A binder for this EfeO-type cupredoxin-like domain-containing protein from Gammaproteobacteria must reconcile two kinds of chemistry. The site's loops expose nonpolar proline, leucine and phenylalanine side chains, while glutamates and lysines lie alongside, mostly on strands. Covering the nonpolar surface risks stripping water from the neighbouring charges. All structures and binding outcomes described here come from computational prediction rather than measurement.

Target sequence: MGLIAGLSLGLSFPLHADNLPGFSLTAKDGRFLPEQIDIPAGQKVRLVVKNEGPGPEEFESSALNREKVILPGKSAEIFIGPLKPGTYDFYGEFHPQTARGRIVAR

Starting minibinder, 63 residues: MKKELFKELKELAREFLKALKKFEEAKRKNGSNSPETIKYYLELMKLYEKMLELEEEIEEEEE

Predicted complex (target, then binder):
């Protein structure tokens, strides 16, 4: 807020940084739902991961270079991209056999 | 520092999951009000508080 706020008047800053496409992911029962999320390639997106389970989960992806622990009842915002078209796998370290999914950028 | 804190958070998370399994087992076998069930519930609350504090510390270092 008080950082470089003087540059925000009449500038394009709020048009792109604050208005990202948003996508949702739920962690529950040792799984991620949905198992596939389609996003536009070439632009930054916001992914909200909500943990509805009774224990912690993790969103981890080496392909996306992201790793975040989400406590029970909490949500985390994860910013992704811009990505080239392709498939980017993710998983949860605490339930590695069931908590899996992929992001498909097109 | 941040990597060490994140490693500690994951260790606490694994402890939480172990205690959660024991809590659910105790509740199924002995009921919600048994001493064993209450013991694990309290352990879960303690671990949850520790994870919250650590998560806040990690977030402060990233901002």
């Amino acid at each position: 807020m008080g950082l470089i706020a003087g540059l925000s008047l009449g500038l394009s800053f709020p048009l792109h940084a604050d208005n990202l496409p948003g996508f949702s992911l739920t962690a529950k029962d040792g799984r991620f739902l949905p198992e596939q999320i389609d996003i536009p390639a070439g632009q930054k997106v916001r992914l909200v991961v909500k943990n509805e389970g009774p224990g912690p989960e993790e969103f981890e992806s080496s392909a996306l270079n992201r790793e975040k622990v989400i406590l029970p009842g909490k949500s985390a915002e994860i910013f992704i991209g811009p990505l080239k078209p392709g498939t980017y796998d993710f998983y949860g370290e605490f339930h590695p056999q069931t908590a899996r999914g992929r992001i498909v950028a097109r | 520092m941040k990597k060490e804190l994140f490693k500690e958070l994951k260790e606490l998370a694994r402890e939480f999951l172990k205690a959660l399994k024991k809590f659910e087992e105790a509740k199924r076998k002995n009921g919600s009000n048994s001493p064993e069930t209450i013991k694990y519930y309290l352990e879960l609350m303690k671990l949850y508080e520790k994870m919250l504090e650590l998560e806040e510390e990690i977030e402060e270092e990233e901002e």

The binder presents two helices. Helix 1 runs from the target's Glu67 and Val69, past Glu93 and Phe94, to Pro56 and Pro54, while helix 2 lies against the target's Leu71 and Pro72.

## Variant 1: position 20

Replacing leucine 20 with phenylalanine gives a worse prediction than the starting design, which remains the running best. Both side chains rest on the target's Pro54 from helix 1. The ring finds no new partner and may simply be harder to accommodate.

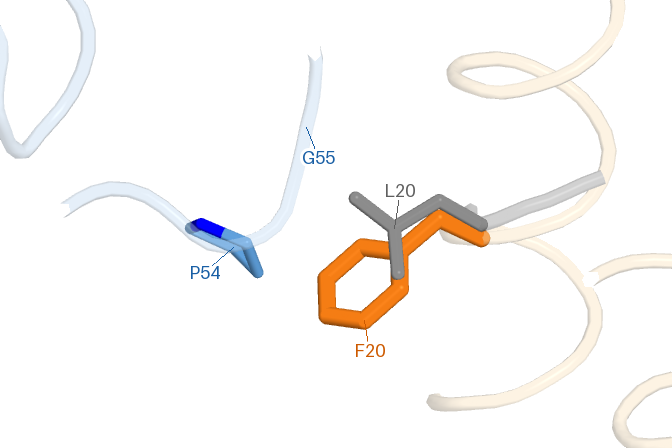
Leucine 20 (gray) to phenylalanine (orange), with the target's Pro54 and Gly55 in blue. These views use one predicted model apiece and draw its polar contacts as dashes; the text counts only contacts that most of the models share.

## Variant 2: positions 14 and 51

Bearing arginine 14 to lysine and methionine 51 to leucine, the binder is predicted to bind less strongly. On helix 1, Lys14 still touches the target's Phe94 but loses arginine's salt bridge to Glu93. On helix 2, Leu51 preserves the contact with target Leu71. The binder's Lys10 gains a bridge to target Glu58, apparently without compensating. The lost bridge is a plausible cause, although neither replacement is tested alone.

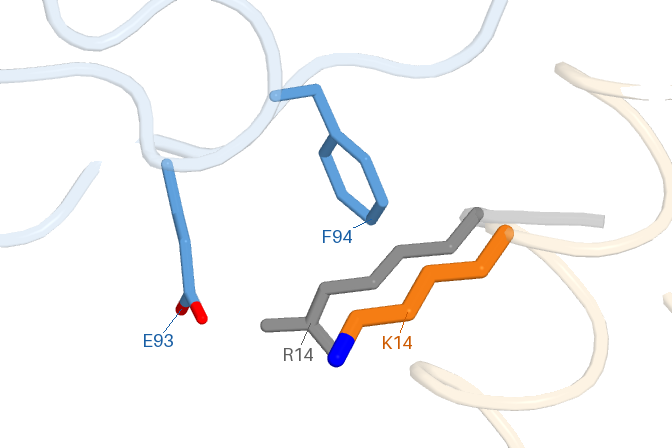
Arginine 14 to lysine, beside the target's Glu93 and Phe94.

## Variant 3: position 16

Phenylalanine 16 to tyrosine roughly ties with the running best in predicted binding and is not retained. Either ring on helix 1 covers the target's Gly55, Pro56 and Pro72, and the added hydroxyl makes no new contact.

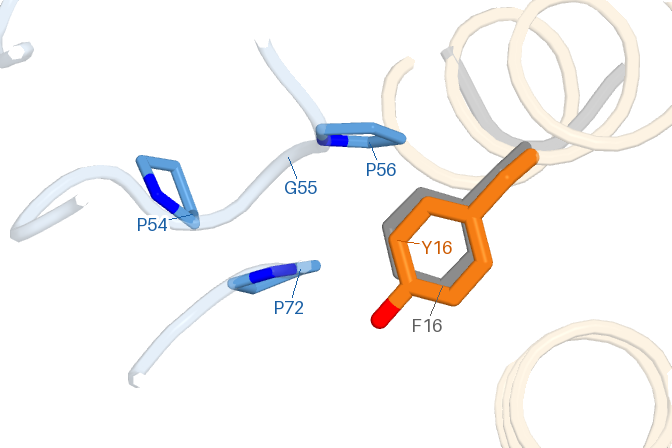
Phenylalanine 16 to tyrosine, with the target's Pro54, Gly55, Pro56 and Pro72.

## Variant 4: position 6

Phenylalanine 6 to leucine is computed to be better, and this variant becomes the running best. Near the start of helix 1, phenylalanine touches the target's Glu67 and Val69, whereas leucine touches only Glu67. The binder's Lys10 also gains a salt bridge to target Glu58. A smaller side chain may let the helix settle more favourably, though variant 2 shows that this bridge does not guarantee improvement.

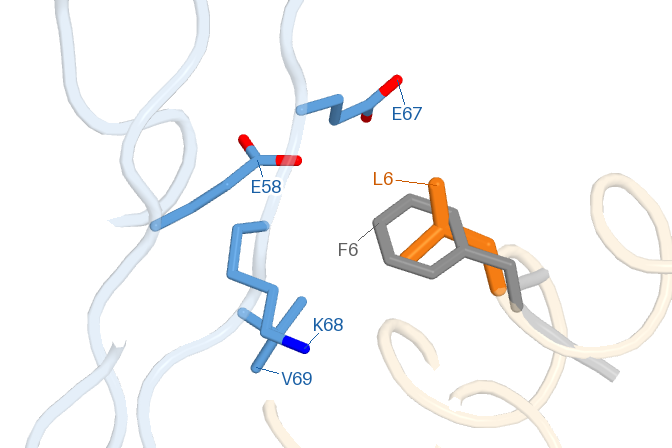
Phenylalanine 6 to leucine, with the target's Glu58, Glu67, Lys68 and Val69.

## Variant 5: positions 17 and 24

With leucine 17 to arginine and glutamate 24 to leucine, both on helix 1, the binder is expected to bind far less strongly. Arg17 keeps leucine's contacts with the target's Pro56 and Phe94 and adds a hydrogen bond to the Phe94 backbone. Position 24 loses a glancing contact with target Pro54. Placing a charge against nonpolar rings may cost more than the hydrogen bond returns, but the two effects cannot be separated.

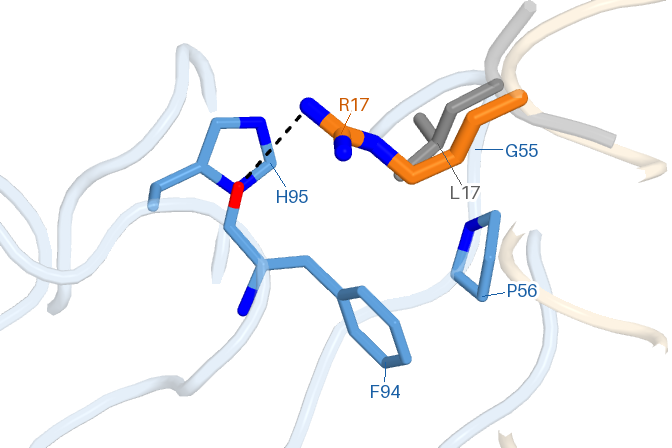
Leucine 17 to arginine, near the target's Gly55, Pro56, Phe94 and His95.

## Variant 6: position 59

Set against the running best, glutamate 59 to aspartate yields an approximate tie in modelled binding and is set aside. Both acids reach from helix 2 to form a salt bridge with the target's Lys68, suggesting that this pairing tolerates a shorter side chain.

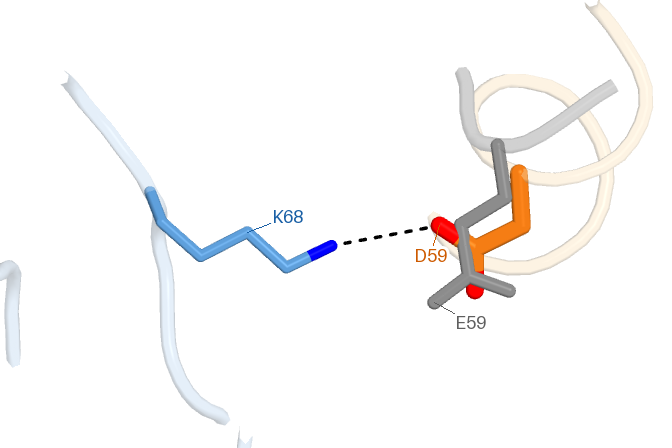
Glutamate 59 to aspartate, opposite the target's Lys68.

## Variant 7: positions 13 and 14

Alanine 13 to leucine with arginine 14 to valine gives a far worse prediction, and the binder can no longer be placed reliably. In the running best, Ala13 on helix 1 fits against the target's Pro56 and Phe94, while its neighbour Arg14 pairs with target Glu93 and leans on Phe94. Leucine probably crowds a space suited to a methyl group, and valine cannot form a salt bridge; either could be responsible.

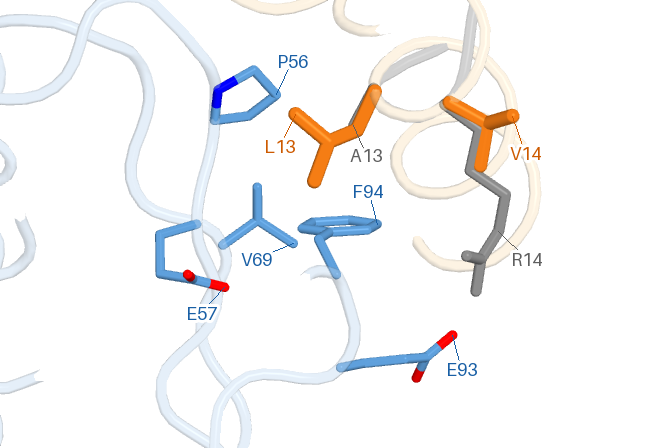
Alanine 13 to leucine and arginine 14 to valine, superimposed on the earlier design's pose, with the target's Pro56, Glu57, Val69, Glu93 and Phe94.

## Variant 8: position 16

Carrying phenylalanine 16 to tyrosine, now alongside Leu6, the binder is predicted to bind about as strongly as the running best. The ring still lies over the target's Gly55, Pro56 and Pro72, and phenylalanine stays.

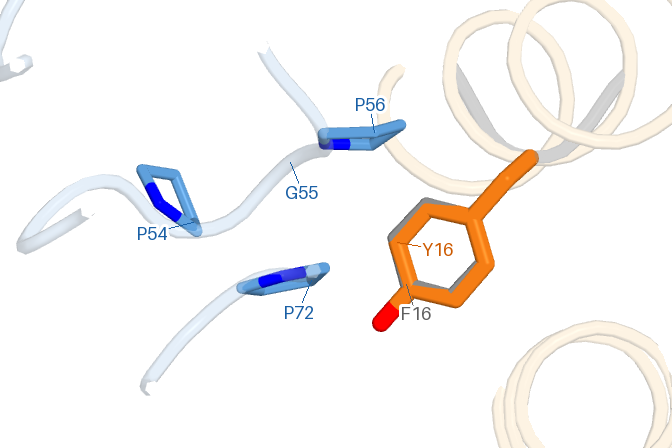
Phenylalanine 16 to tyrosine, beside the target's Pro54, Gly55, Pro56 and Pro72.

## Variant 9: positions 13 and 59

Against alanine 13 to tyrosine combined with glutamate 59 to tryptophan, the running best holds a large predicted advantage. No dependable bound arrangement emerges. The replacements put a bulky ring where alanine meets the target's Pro56 and Phe94, and remove the acid paired with target Lys68. Enlargement of position 13 is shared with variant 7, which points to crowding without proving it.

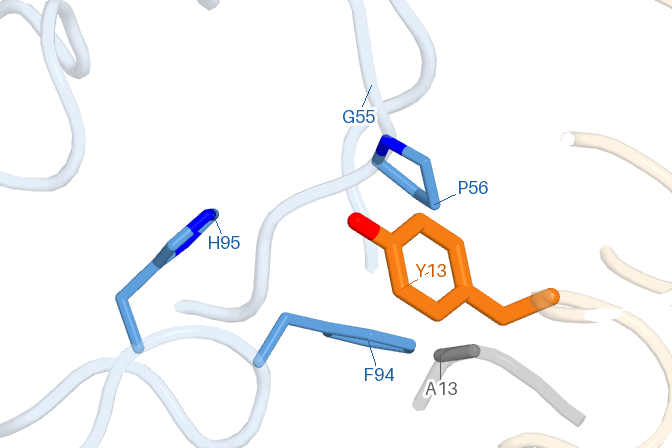
Alanine 13 to tyrosine, with the target's Gly55, Pro56, Phe94 and His95.

## Variant 10: position 20

Leucine 20 to isoleucine is modelled as worse than the running best. Contact with the target's Pro54 persists, and the binder's Met51 gains one with target Pro56, so the contacts do not explain the loss. Since phenylalanine also fares worse, leucine's particular shape may matter.

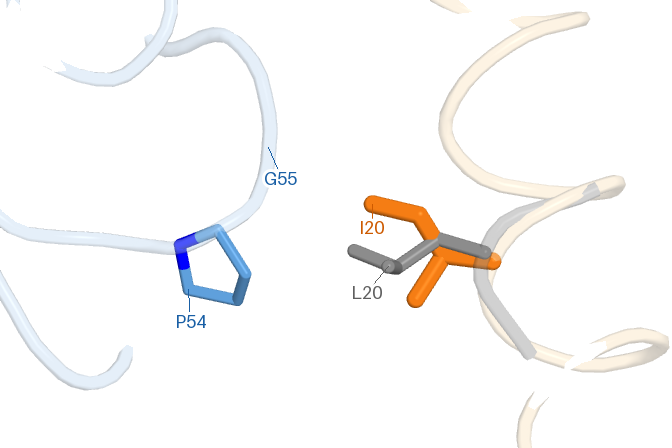
Leucine 20 to isoleucine, beside the target's Pro54 and Gly55.

## Variant 11: positions 48 and 59

Bearing tyrosine 48 to glutamate and glutamate 59 to tryptophan, the binder is expected to bind less strongly. Tyr48 on helix 2 lies against the target's Leu71 and Pro72 and donates a hydrogen bond to the Pro72 backbone, whereas glutamate makes no lasting contact. Trp59 merely grazes target Lys68, giving up the salt bridge. Both losses may contribute. Because a bound arrangement survives with Trp59 here, Tyr13 looks the likelier cause of the disruption in variant 9.

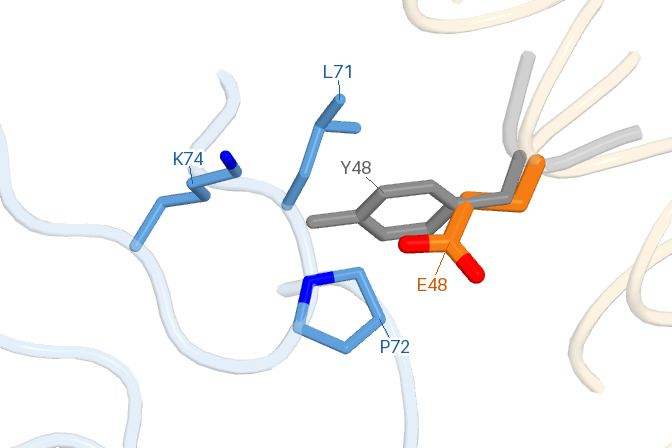
Tyrosine 48 to glutamate, with the target's Leu71, Pro72 and Lys74.

## Variant 12: positions 1 and 55

For methionine 1 to serine together with glutamate 55 to serine, the predicted advantage goes to the variant, which becomes the running best. Position 1, in the binder's terminal loop, has no persistent target contact either way. On helix 2, Glu55 rests against the target's Leu71, which serine only brushes, and the binder's Glu62 gains a salt bridge to target Lys68. Removing a charge beside a nonpolar residue may help, as may the new bridge, but credit belongs to the replacements jointly.

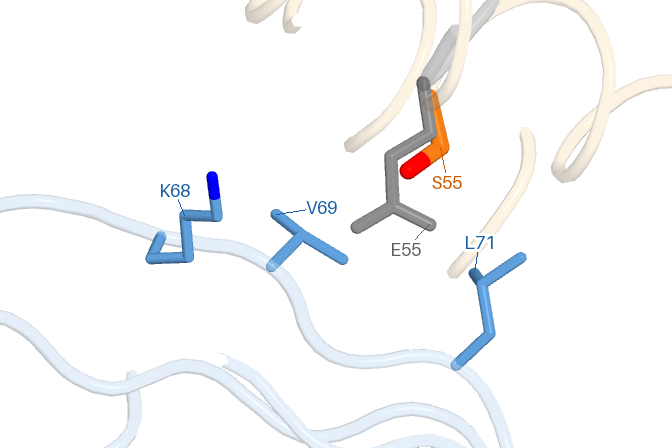
Glutamate 55 to serine, near the target's Lys68, Val69 and Leu71.

## Variant 13: position 59

On this new background, glutamate 59 to aspartate is computed to be roughly equivalent and is not adopted. The salt bridge to the target's Lys68 again survives the loss of one methylene group.

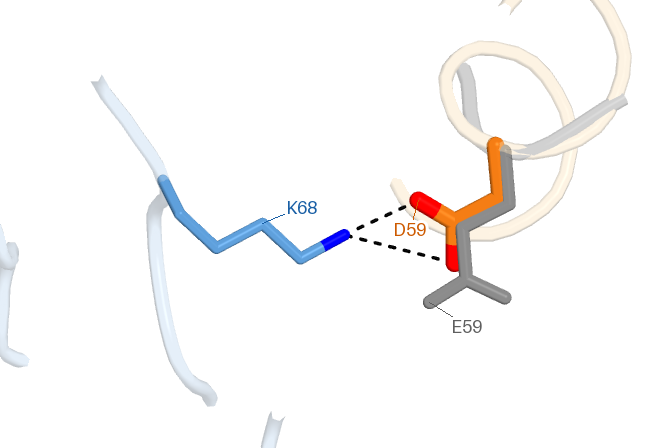
Glutamate 59 to aspartate, with the target's Lys68.

## Variant 14: position 6

With leucine 6 to tyrosine, the binder is predicted to bind less strongly. Tyrosine trades leucine's packing against the target's Glu67 for a hydrogen bond to that residue's backbone and a contact with target Val69. Both aromatic residues tried here reach Val69 yet trail leucine, suggesting that a ring seats this end of the helix less well.

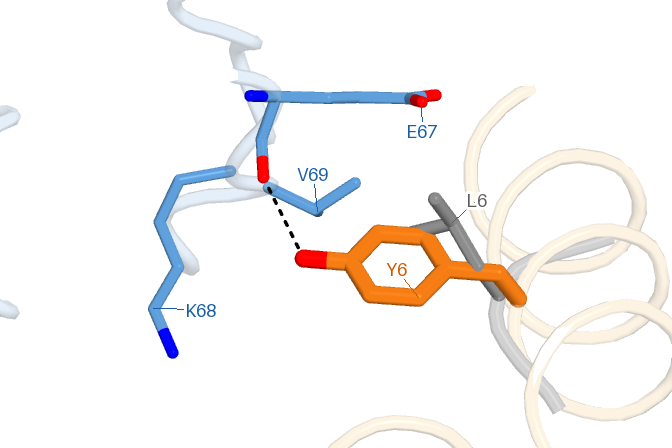
Leucine 6 to tyrosine, with the target's Glu67, Lys68 and Val69.

## Variant 15: position 16

Phenylalanine 16 to tyrosine again comes out about level with the running best in modelled binding and is left out. Contacts with the target's Gly55, Pro56 and Pro72 are unchanged, implying that the shared ring does the work.

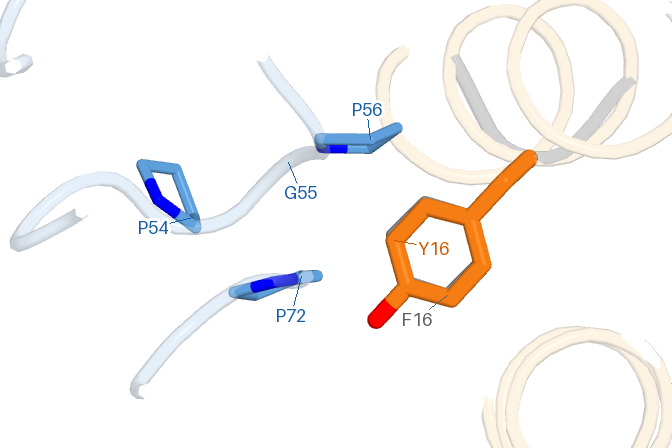
Phenylalanine 16 to tyrosine, near the target's Pro54, Gly55, Pro56 and Pro72.

## Variant 16: position 3

Lysine 3 to arginine gives a prediction much like that of the running best, which stands. Neither side chain at this helix 1 position engages the target consistently, and the positive charge is conserved.

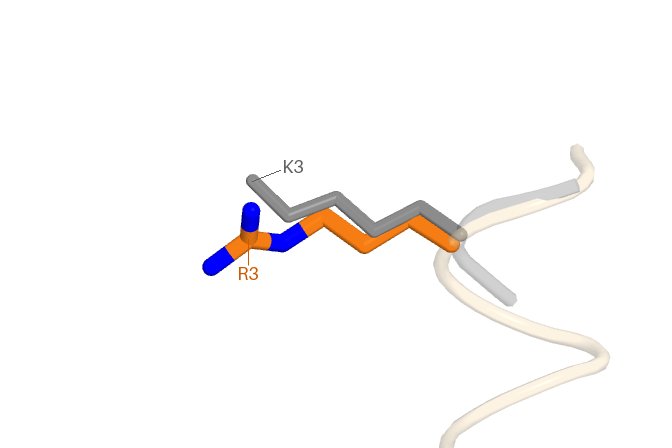
Lysine 3 to arginine, with no target residue near enough to draw.

## The resulting design

The overall best design is variant 12, which carries methionine 1 to serine, phenylalanine 6 to leucine and glutamate 55 to serine. It is predicted to be far better than the starting design, and its interface is modelled with confidence.

Final sequence: SKKELLKELKELAREFLKALKKFEEAKRKNGSNSPETIKYYLELMKLYEKMLELSEEIEEEEE

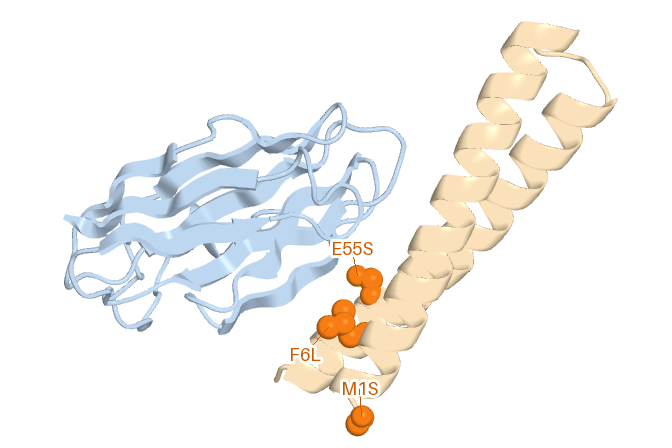
The final complex, with the target pale blue, the binder pale orange and the side chains that differ from the start as orange spheres.

The predictions favour a closely fitted nonpolar centre on the binder. Ala13 and Leu17 meet the target's Pro56 and Phe94, phenylalanine or tyrosine at position 16 covers target Gly55, Pro56 and Pro72, and Leu20 meets target Pro54. Tyr48 supplies a ring and a hydrogen bond at target Pro72, and joins Met51 and Leu52 around target Leu71. Leu6 and Leu9 lie against the target's Glu67 and Val69, respectively.

Complementary charges flank this centre. The binder's Lys10 pairs with target Glu58, Glu67 and Glu93, its Arg14 with Glu93, and its acids at positions 59 and 62 with target Lys68; either glutamate or aspartate serves at 59.

Single replacements argue against aromatic rings at position 6 and against phenylalanine or isoleucine at 20. Paired replacements, less conclusively, favour serines at 1 and 55 and disfavour bulk at 13, charge at 17, and loss of Arg14, Tyr48 or the acid at 59.